# Mutating an antibody Fv against NinG

The site on the Burkholderiales NinG protein poses a mixed chemical problem. Lysines and arginines surround an aspartate, a small hydrophobic patch and a glycine-rich loop with exposed backbone, so a binder must accommodate charge, nonpolar surface and peptide groups in close succession.

Target: MEASSMIRSPIARTGTLKPARVKKCAICREKFVPRSTWAKACGPECAAAHIVAERRRRIAKEVKQAKIDRMDKNDWIAAVQKVFNAYIRERDRDQPCICCGKYFDEKGTLTGGQWDAGHYLSRGSAGHLRFVENNVHKQLKGHNRPGGTTRAQFRAGMIERIGLAAVEALEADQAPRHYTIDDLKAMKAEYADKLKKLKKETA

Starting Fv: VH: QVQLQQSGAELVRPGTSVKISCKASGYTFADYFSGWVKQRPGHGLEWIGDIDTSYGDINYNEKFKGKATLTADTSSSTAYMQLSSLTSEDSAVYFCATDVDDGWYWGQGTTLTVSS VL: DIQMTQSSSSFSVSLGDRTTITCKASEDIGNSLAWFQQKPGNAPRLLISGASSLHTGVPSRFSGSGSGKDYTLSITSLQTEDVATYYCQQQQGLTWTFGGGTKLEIK

Computed backbone of the complex, before any changes:
Amino acid sequence: MEASSMIRSPIARTGTLKPARVKKCAICREKFVPRSTWAKACGPECAAAHIVAERRRRIAKEVKQAKIDRMDKNDWIAAVQKVFNAYIRERDRDQPCICCGKYFDEKGTLTGGQWDAGHYLSRGSAGHLRFVENNVHKQLKGHNRPGGTTRAQFRAGMIERIGLAAVEALEADQAPRHYTIDDLKAMKAEYADKLKKLKKETA
Amino acid sequence: QVQLQQSGAELVRPGTSVKISCKASGYTFADYFSGWVKQRPGHGLEWIGDIDTSYGDINYNEKFKGKATLTADTSSSTAYMQLSSLTSEDSAVYFCATDVDDGWYWGQGTTLTVSS
Amino acid sequence: DIQMTQSSSSFSVSLGDRTTITCKASEDIGNSLAWFQQKPGNAPRLLISGASSLHTGVPSRFSGSGSGKDYTLSITSLQTEDVATYYCQQQQGLTWTFGGGTKLEIK
Repeated sequence: MEASSMIRSPIARTGTLKPARVKKCAICREKFVPRSTWAKACGPECAAAHIVAERRRRIAKEVKQAKIDRMDKNDWIAAVQKVFNAYIRERDRDQPCICCGKYFDEKGTLTGGQWDAGHYLSRGSAGHLRFVENNVHKQLKGHNRPGGTTRAQFRAGMIERIGLAAVEALEADQAPRHYTIDDLKAMKAEYADKLKKLKKETA
Repeated sequence: QVQLQQSGAELVRPGTSVKISCKASGYTFADYFSGWVKQRPGHGLEWIGDIDTSYGDINYNEKFKGKATLTADTSSSTAYMQLSSLTSEDSAVYFCATDVDDGWYWGQGTTLTVSS
Repeated sequence: DIQMTQSSSSFSVSLGDRTTITCKASEDIGNSLAWFQQKPGNAPRLLISGASSLHTGVPSRFSGSGSGKDYTLSITSLQTEDVATYYCQQQQGLTWTFGGGTKLEIK
């Protein structure tokens, strides 16, 4: 642009050799007249600061990518588990605790969230069911701890919510579920999208 | 093997603050919560609160709200509890705890003595 | 908050005897109760979950029972390693509370 010696436009020119245009400094945000179209900073001190800021951003991006590249399968399973569990809490937001069938009024209670995504057949004993949605339901945090509930109580709640046939099908499910890192990346994106859609429905 | 290693005993003056650490190993720290318990002689056990990085939840027993501040650093697998405006009533053994694989696992305890 | 009461602060019992420790909740806790054993200088150890489920590795001489507000830990054939303080804890409420503890001593 221009334009300058560039082909000129009409009207005020027309016309319009643009006089020196004003930009905002990338560092101090003060308006300045750039010496060239590529200038990002108003003067030598801000130009030096801009170079440092750009290097910092580049290094941060490189560090982030290196961390992602070093993630092994277990790291990806944990990343998926986090978004999957958040999805379960939102899916079941209007449900009572799977174990006791009670609703809890969060007003006037402890600060923070009181709910977990509880696994009926545990991730340790039934890893193949880790991401099976019927295996996971909203559960009071106290009940998802040793001493808080039994599998029989959880099972009774599941029968009430999804029916005996679905519970028995889950208990009989021995299908191996082997996830590659690419599968896990896709699952993370899938559940992040499902969670976003659910939150939009309640807004 | 699940282990919780707490920072060492503290002797501090009233009105100061202290930060107790709980370093986890043998499990994926970010997937499990970290709870804190106070034990004074003759007063048994009291649940202070918990921090759950998997959901971003922090819960306090109302009795300890404003007294205790819970934080966690997932990169070092370490949970922290800061106690502020210390008085002699804060002298106790403090435990961190987590619930891994159907078990309650506890740190070794940190003795805090608040003395004038 | 749900209060948990262990009416006895200590018992003296003989080796090999049966003993029971009681715990009363201020409201129905739906069997959301754990029992812990604590020896001096150590952290608590989980014995019983869900009022009656024996935790892995805990000797079968320990058992739990009860419902509603009233719960009991039983130890049959008391051994020397059972000398400890025993706590109940409810996990039904949003604040998880403990009983005051019951110390077992050998006569």

All structures and changes in binding described here are computed, not measured. Heavy- and light-chain residues carry the prefixes H: and L:, numbered sequentially along each chain; unprefixed residues belong to the target.

## H:F33W/L:G30N

The H:F33W/L:G30N mutant is predicted to associate far less readily than the starting design. H:Trp33 still packs on Arg145, and L:Asn30 keeps the backbone hydrogen bond to Gln153. However, the H:Asp52–Lys141 and H:Asp99–Arg145 salt bridges disappear, as does H:Trp104 packing on Arg145, while H:Asp31 gains contacts with Arg123 and Arg130. The larger ring may disturb its neighbours, but the two mutations cannot be separated.

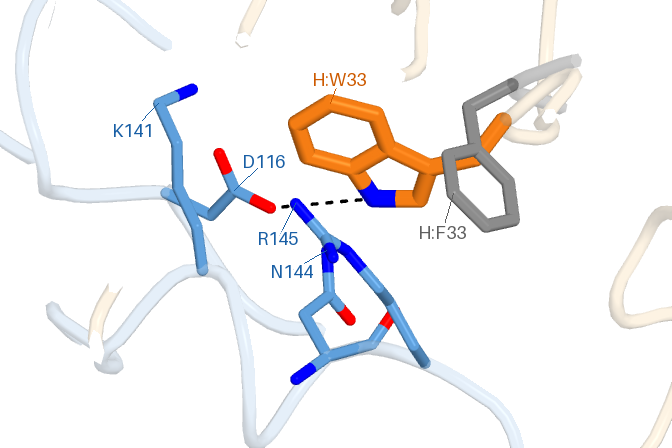
H:F33W near Lys141 and Arg145, with the old side chain gray, the new one orange and target residues blue. Only one of the repeated predictions is pictured each time, with dashes for its possible hydrogen bonds; the text counts only contacts that most of the models share.

## L:L94E

L:L94E against the starting design is, in predicted binding, a large advantage to the original. L:Leu94 in CDR-L3 packs on Phe104 and Gln114, whereas the mutant cannot be placed reliably. A carboxylate is probably a poor substitute for a hydrocarbon beside this aromatic ring.

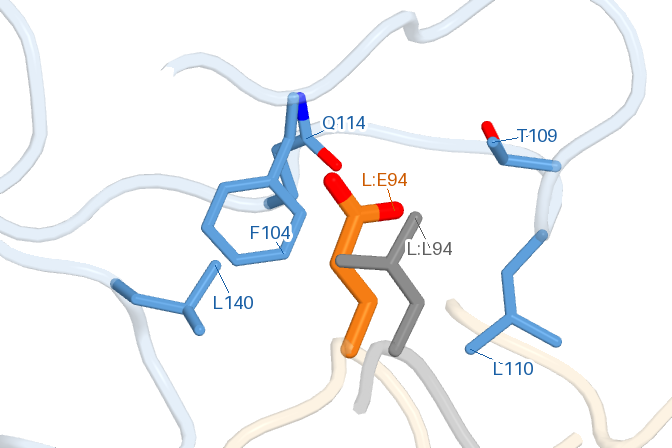
L:L94E near Phe104, Leu110 and Gln114.

## H:T53E/L:G50P

H:T53E/L:G50P is computed to be strongly affinity-reducing. H:Thr53 only grazes Lys82, and L:Gly50 in CDR-L2 lightly touches Gly147, Thr149 and Thr150. The mutant's binding mode is uncertain. Proline may restrict the backbone beside the target loop, although the glutamate could also be responsible.

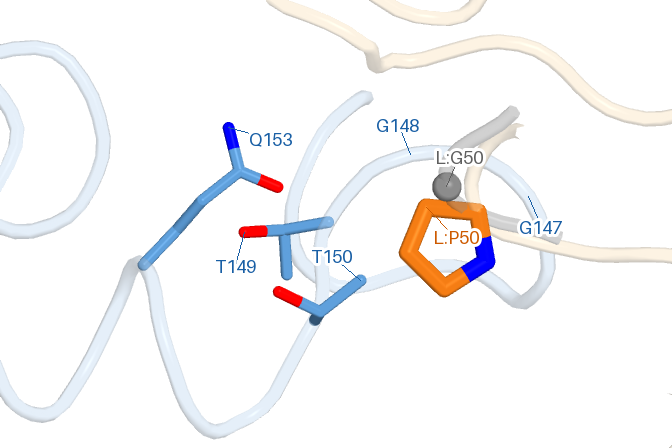
L:G50P near Gly147, Thr149 and Thr150.

## H:Y32K/L:S32E

With H:Y32K/L:S32E, the Fv is expected to associate much less readily, and no dependable complex emerges. H:Tyr32 has no stable target contact, but L:Ser32 in CDR-L1 hydrogen-bonds to His143 and the Gly148 backbone. A longer, charged glutamate may be unable to reproduce those short-range bonds.

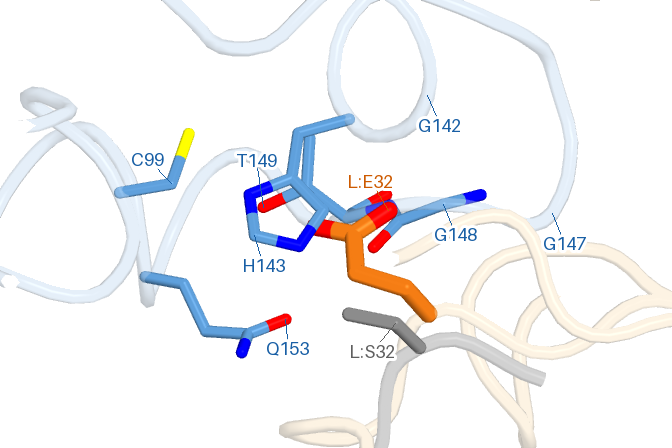
L:S32E near His143 and Gly148.

## H:T53N/L:L94R

Comparing H:T53N/L:L94R with the starting design, predicted binding heavily favors the original. The mutant, whose placement is unresolved, alters a marginal Lys82 contact and the leucine lying against Phe104 and Gln114. Both charges now fare poorly at L:94, suggesting a nonpolar preference, though only glutamate is tested alone.

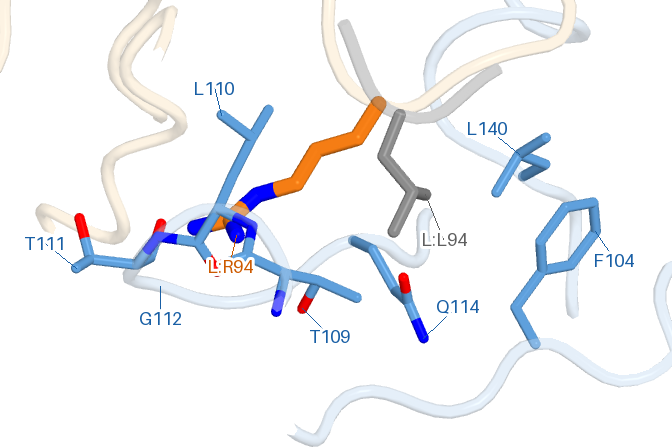
L:L94R near Phe104, Leu110 and Gln114.

## H:S54T/L:S49L

The prediction classes H:S54T/L:S49L as sharply affinity-reducing. H:Ser54 brushes Lys82, and the framework residue L:Ser49 packs on Pro146. Both replacements add branched bulk, which may crowd the interface, but without a trustworthy mutant structure the cause remains open.

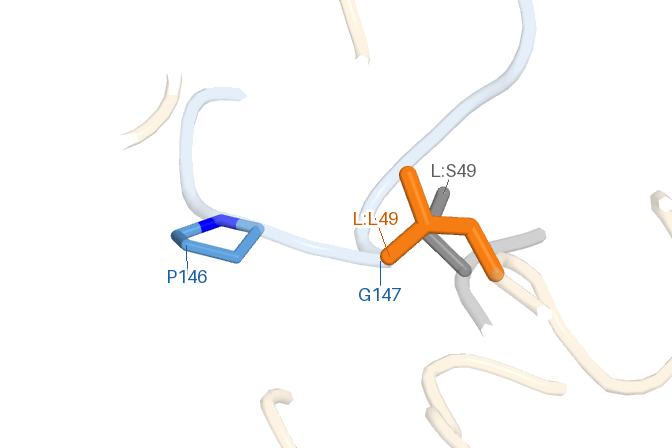
L:S49L near Pro146 and Gly147.

## H:A30T/H:D102L

The H:A30T/H:D102L mutant is predicted to associate more readily and becomes the best design so far. H:Ala30 has no stable contact, while H:Thr30 grazes Arg123. In CDR-H3, H:Asp102 hardly reaches Pro146, whereas H:Leu102 packs on Thr150 and Arg151.

The Fv also shifts. H:Asp31 packs on Arg123 and Gly124 and forms a salt bridge with Arg130. H:Asp52 loses its Lys141 salt bridge but escapes the like charge of Asp116, and H:Tyr55 stops packing on Asn85. The gain may reflect this repositioning and cannot be assigned to either mutation.

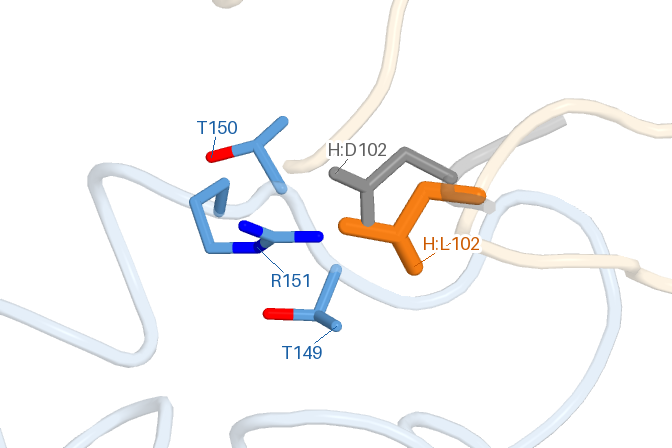
H:D102L near Thr149, Thr150 and Arg151.

## L:D28A/L:W96D

Set against the best design so far, L:D28A/L:W96D is at a large predicted disadvantage and has no well-defined binding mode. L:Asp28 only skims Lys102, but L:Trp96 in CDR-L3 packs on Lys141, Gly142 and Arg145. Aspartate complements those basic residues in charge, yet probably cannot replace the broad indole surface.

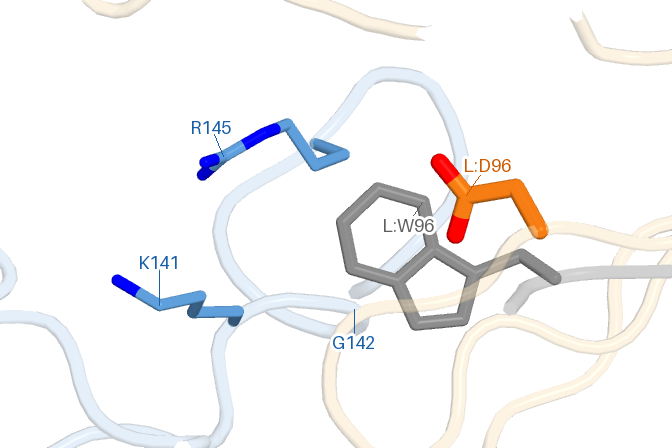
L:W96D near Lys141, Gly142 and Arg145.

## H:D57S

H:D57S is modelled as strongly affinity-reducing, with no reliable placement. H:Asp57 in CDR-H2, initially salt-bridged to Arg89 and Lys141, now merely packs on Thr111. That contact does not explain so large a loss; the negative charge may matter over a longer range.

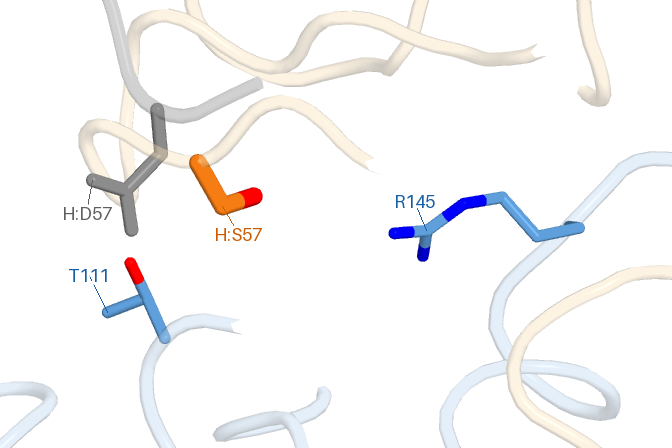
H:D57S near Thr111 and Arg145.

## H:Y55R/H:L102F

The Fv carrying H:Y55R/H:L102F is expected to associate far less readily than the best design so far. H:Tyr55 in CDR-H2 packs on Gln81 and Lys82 and hydrogen-bonds to Asn85, while H:Leu102 rests on Thr150 and Arg151. The mutant's orientation is uncertain. Arginine may be repelled by Lys82, or phenylalanine may fit poorly.

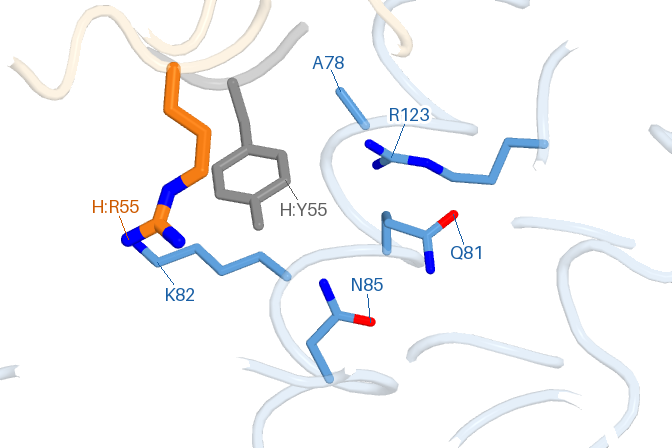
H:Y55R near Gln81, Lys82 and Asn85.

## H:F33L

Between H:F33L and the best design so far, computed binding strongly favors the latter. Leucine still packs on Arg145, so no lost contact accounts for the result. Together with the earlier tryptophan mutant, this suggests that the size and flat face of phenylalanine suit this CDR-H1 position.

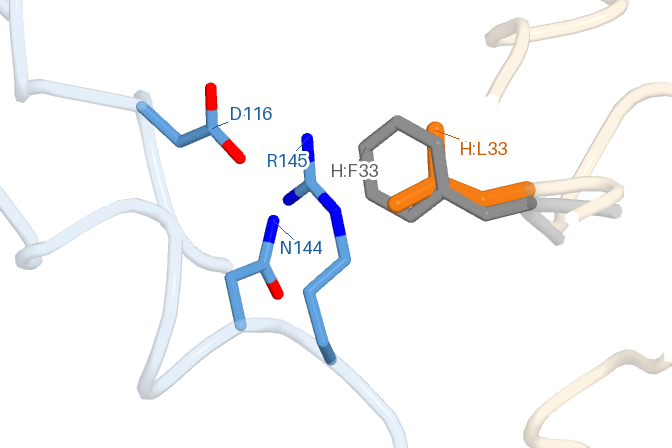
H:F33L near Asp116, Asn144 and Arg145.

## H:W104P

H:W104P is predicted to be affinity-enhancing and is carried forward. Proline retains the CDR-H3 packing on Pro146 that tryptophan provides. L:Gly50 gains a backbone-to-backbone hydrogen bond with Gly147, and L:Gln91 bonds to the Gly142 backbone and packs on Gly147, although L:Ser32 stops packing on His143. The smaller ring may let the target loop settle against the light chain.

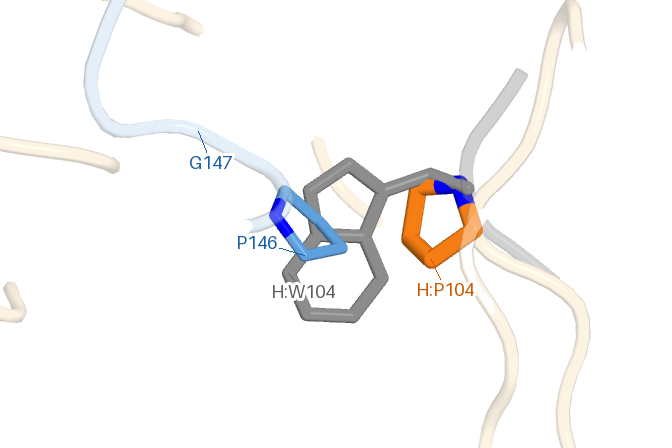
H:W104P near Pro146 and Gly147.

## H:N59T/H:L102D

The H:N59T/H:L102D mutant is computed to associate more readily and becomes the best design so far. H:Asn59 in CDR-H2 packs on Leu110 and Lys141; H:Thr59 gives up Leu110 but adds a hydrogen bond to Lys141. H:Leu102 has by now no stable contact, nor does the restored aspartate.

Elsewhere, H:Asp57 leaves Thr111 and approaches the like-charged Asp116, while the H:Asp31–Arg123 backbone bond and L:Gln92–Phe104 packing are lost. The threonine hydroxyl is a plausible source of the gain, but is not tested alone.

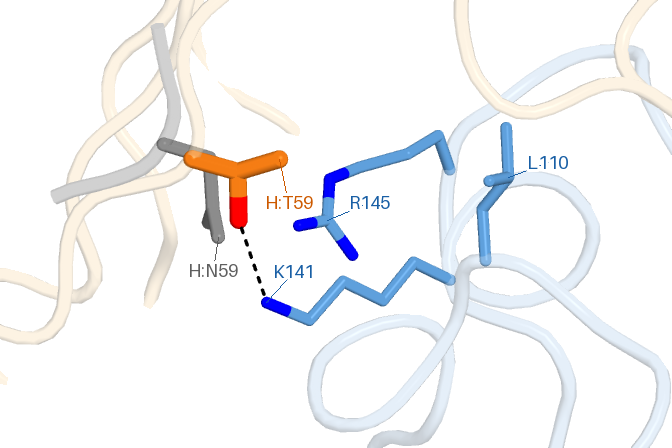
H:N59T near Leu110, Lys141 and Arg145.

## H:S54E/L:L33H

For H:S54E/L:L33H, the predicted advantage lies overwhelmingly with the best design so far. H:Ser54 lightly touches Ala78, Gln81 and Arg123, and L:Leu33 grazes Gly147. No credible complex is obtained, and these faint contacts explain little. Histidine might disturb the packing that supports CDR-L1.

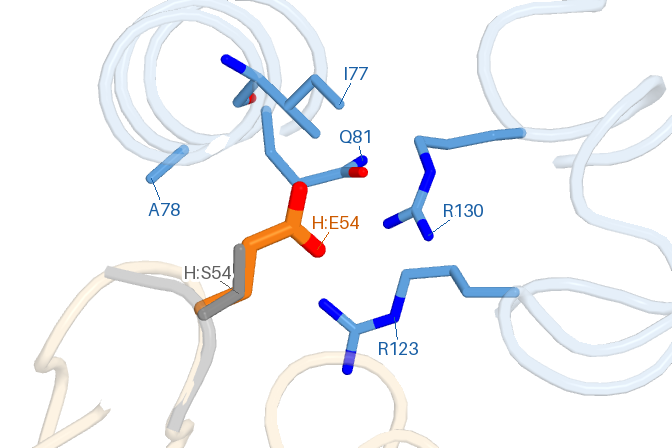
H:S54E near Ala78, Gln81 and Arg123.

## L:S32R

L:S32R is modelled as affinity-reducing. L:Ser32 hydrogen-bonds to His143, whereas arginine packs on His143 and Cys100 and bonds to Thr149, Gln153 and the backbones of Cys99 and Gly148. The extra contacts may not repay the lost His143 bond and the cost of confining a long, charged side chain.

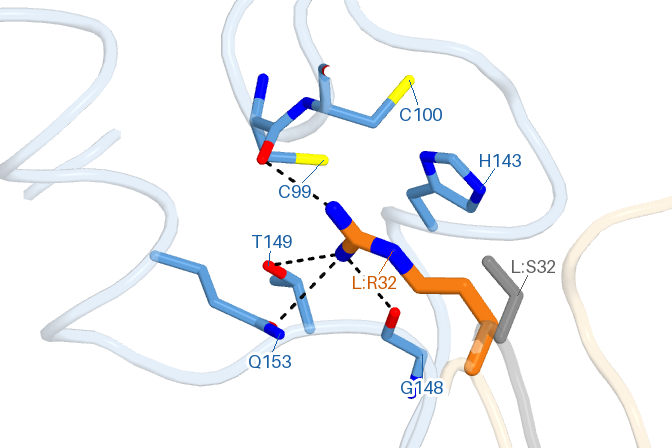
L:S32R near Cys99, His143, Gly148 and Gln153.

## The resulting design

The best design overall carries H:A30T/H:N59T/H:W104P, with H:Asp102 restored. It is predicted to bind far better than the starting Fv, and its interface is modelled with confidence.

Final Fv: VH: QVQLQQSGAELVRPGTSVKISCKASGYTFTDYFSGWVKQRPGHGLEWIGDIDTSYGDITYNEKFKGKATLTADTSSSTAYMQLSSLTSEDSAVYFCATDVDDGPYWGQGTTLTVSS VL: DIQMTQSSSSFSVSLGDRTTITCKASEDIGNSLAWFQQKPGNAPRLLISGASSLHTGVPSRFSGSGSGKDYTLSITSLQTEDVATYYCQQQQGLTWTFGGGTKLEIK

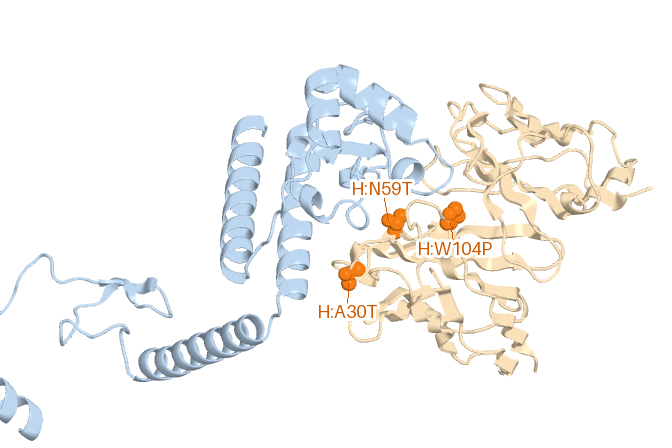
The final complex, with the target pale blue, the Fv pale orange and side chains that differ from the start as orange spheres.

## What this site favors

The predictions favor a close fit around the Lys141–Gly148 loop. Aromatic H:Phe33 and L:Trp96 cover Arg145, compact H:Pro104 meets Pro146, and small L:Ser49 and L:Gly50 accommodate Gly147. Neutral polar side chains supply hydrogen bonds: H:Thr59 to Lys141, L:Ser32 and L:Gln92 to His143, and L:Gln91 to the loop backbone.

Around this loop, the favored design pairs H:Asp31 with Arg130, H:Asp50 with Arg145 and H:Asp52 with Arg123. It also keeps H:Tyr55 against the helix bearing Gln81 and Asn85, nonpolar L:Leu94 against Gln114, and H:Asp57 despite its proximity to Asp116.

The predictions argue against charge at L:94, long charged residues at L:32, leucine at H:33 and serine at H:57. More tentatively, since the evidence comes from paired mutations, they disfavor bulk at L:49 and L:50 and the loss of the rings at H:55 and L:96. Acidic residues appear useful where they are well positioned, but no mutant introducing a glutamate improves predicted binding to this basic surface.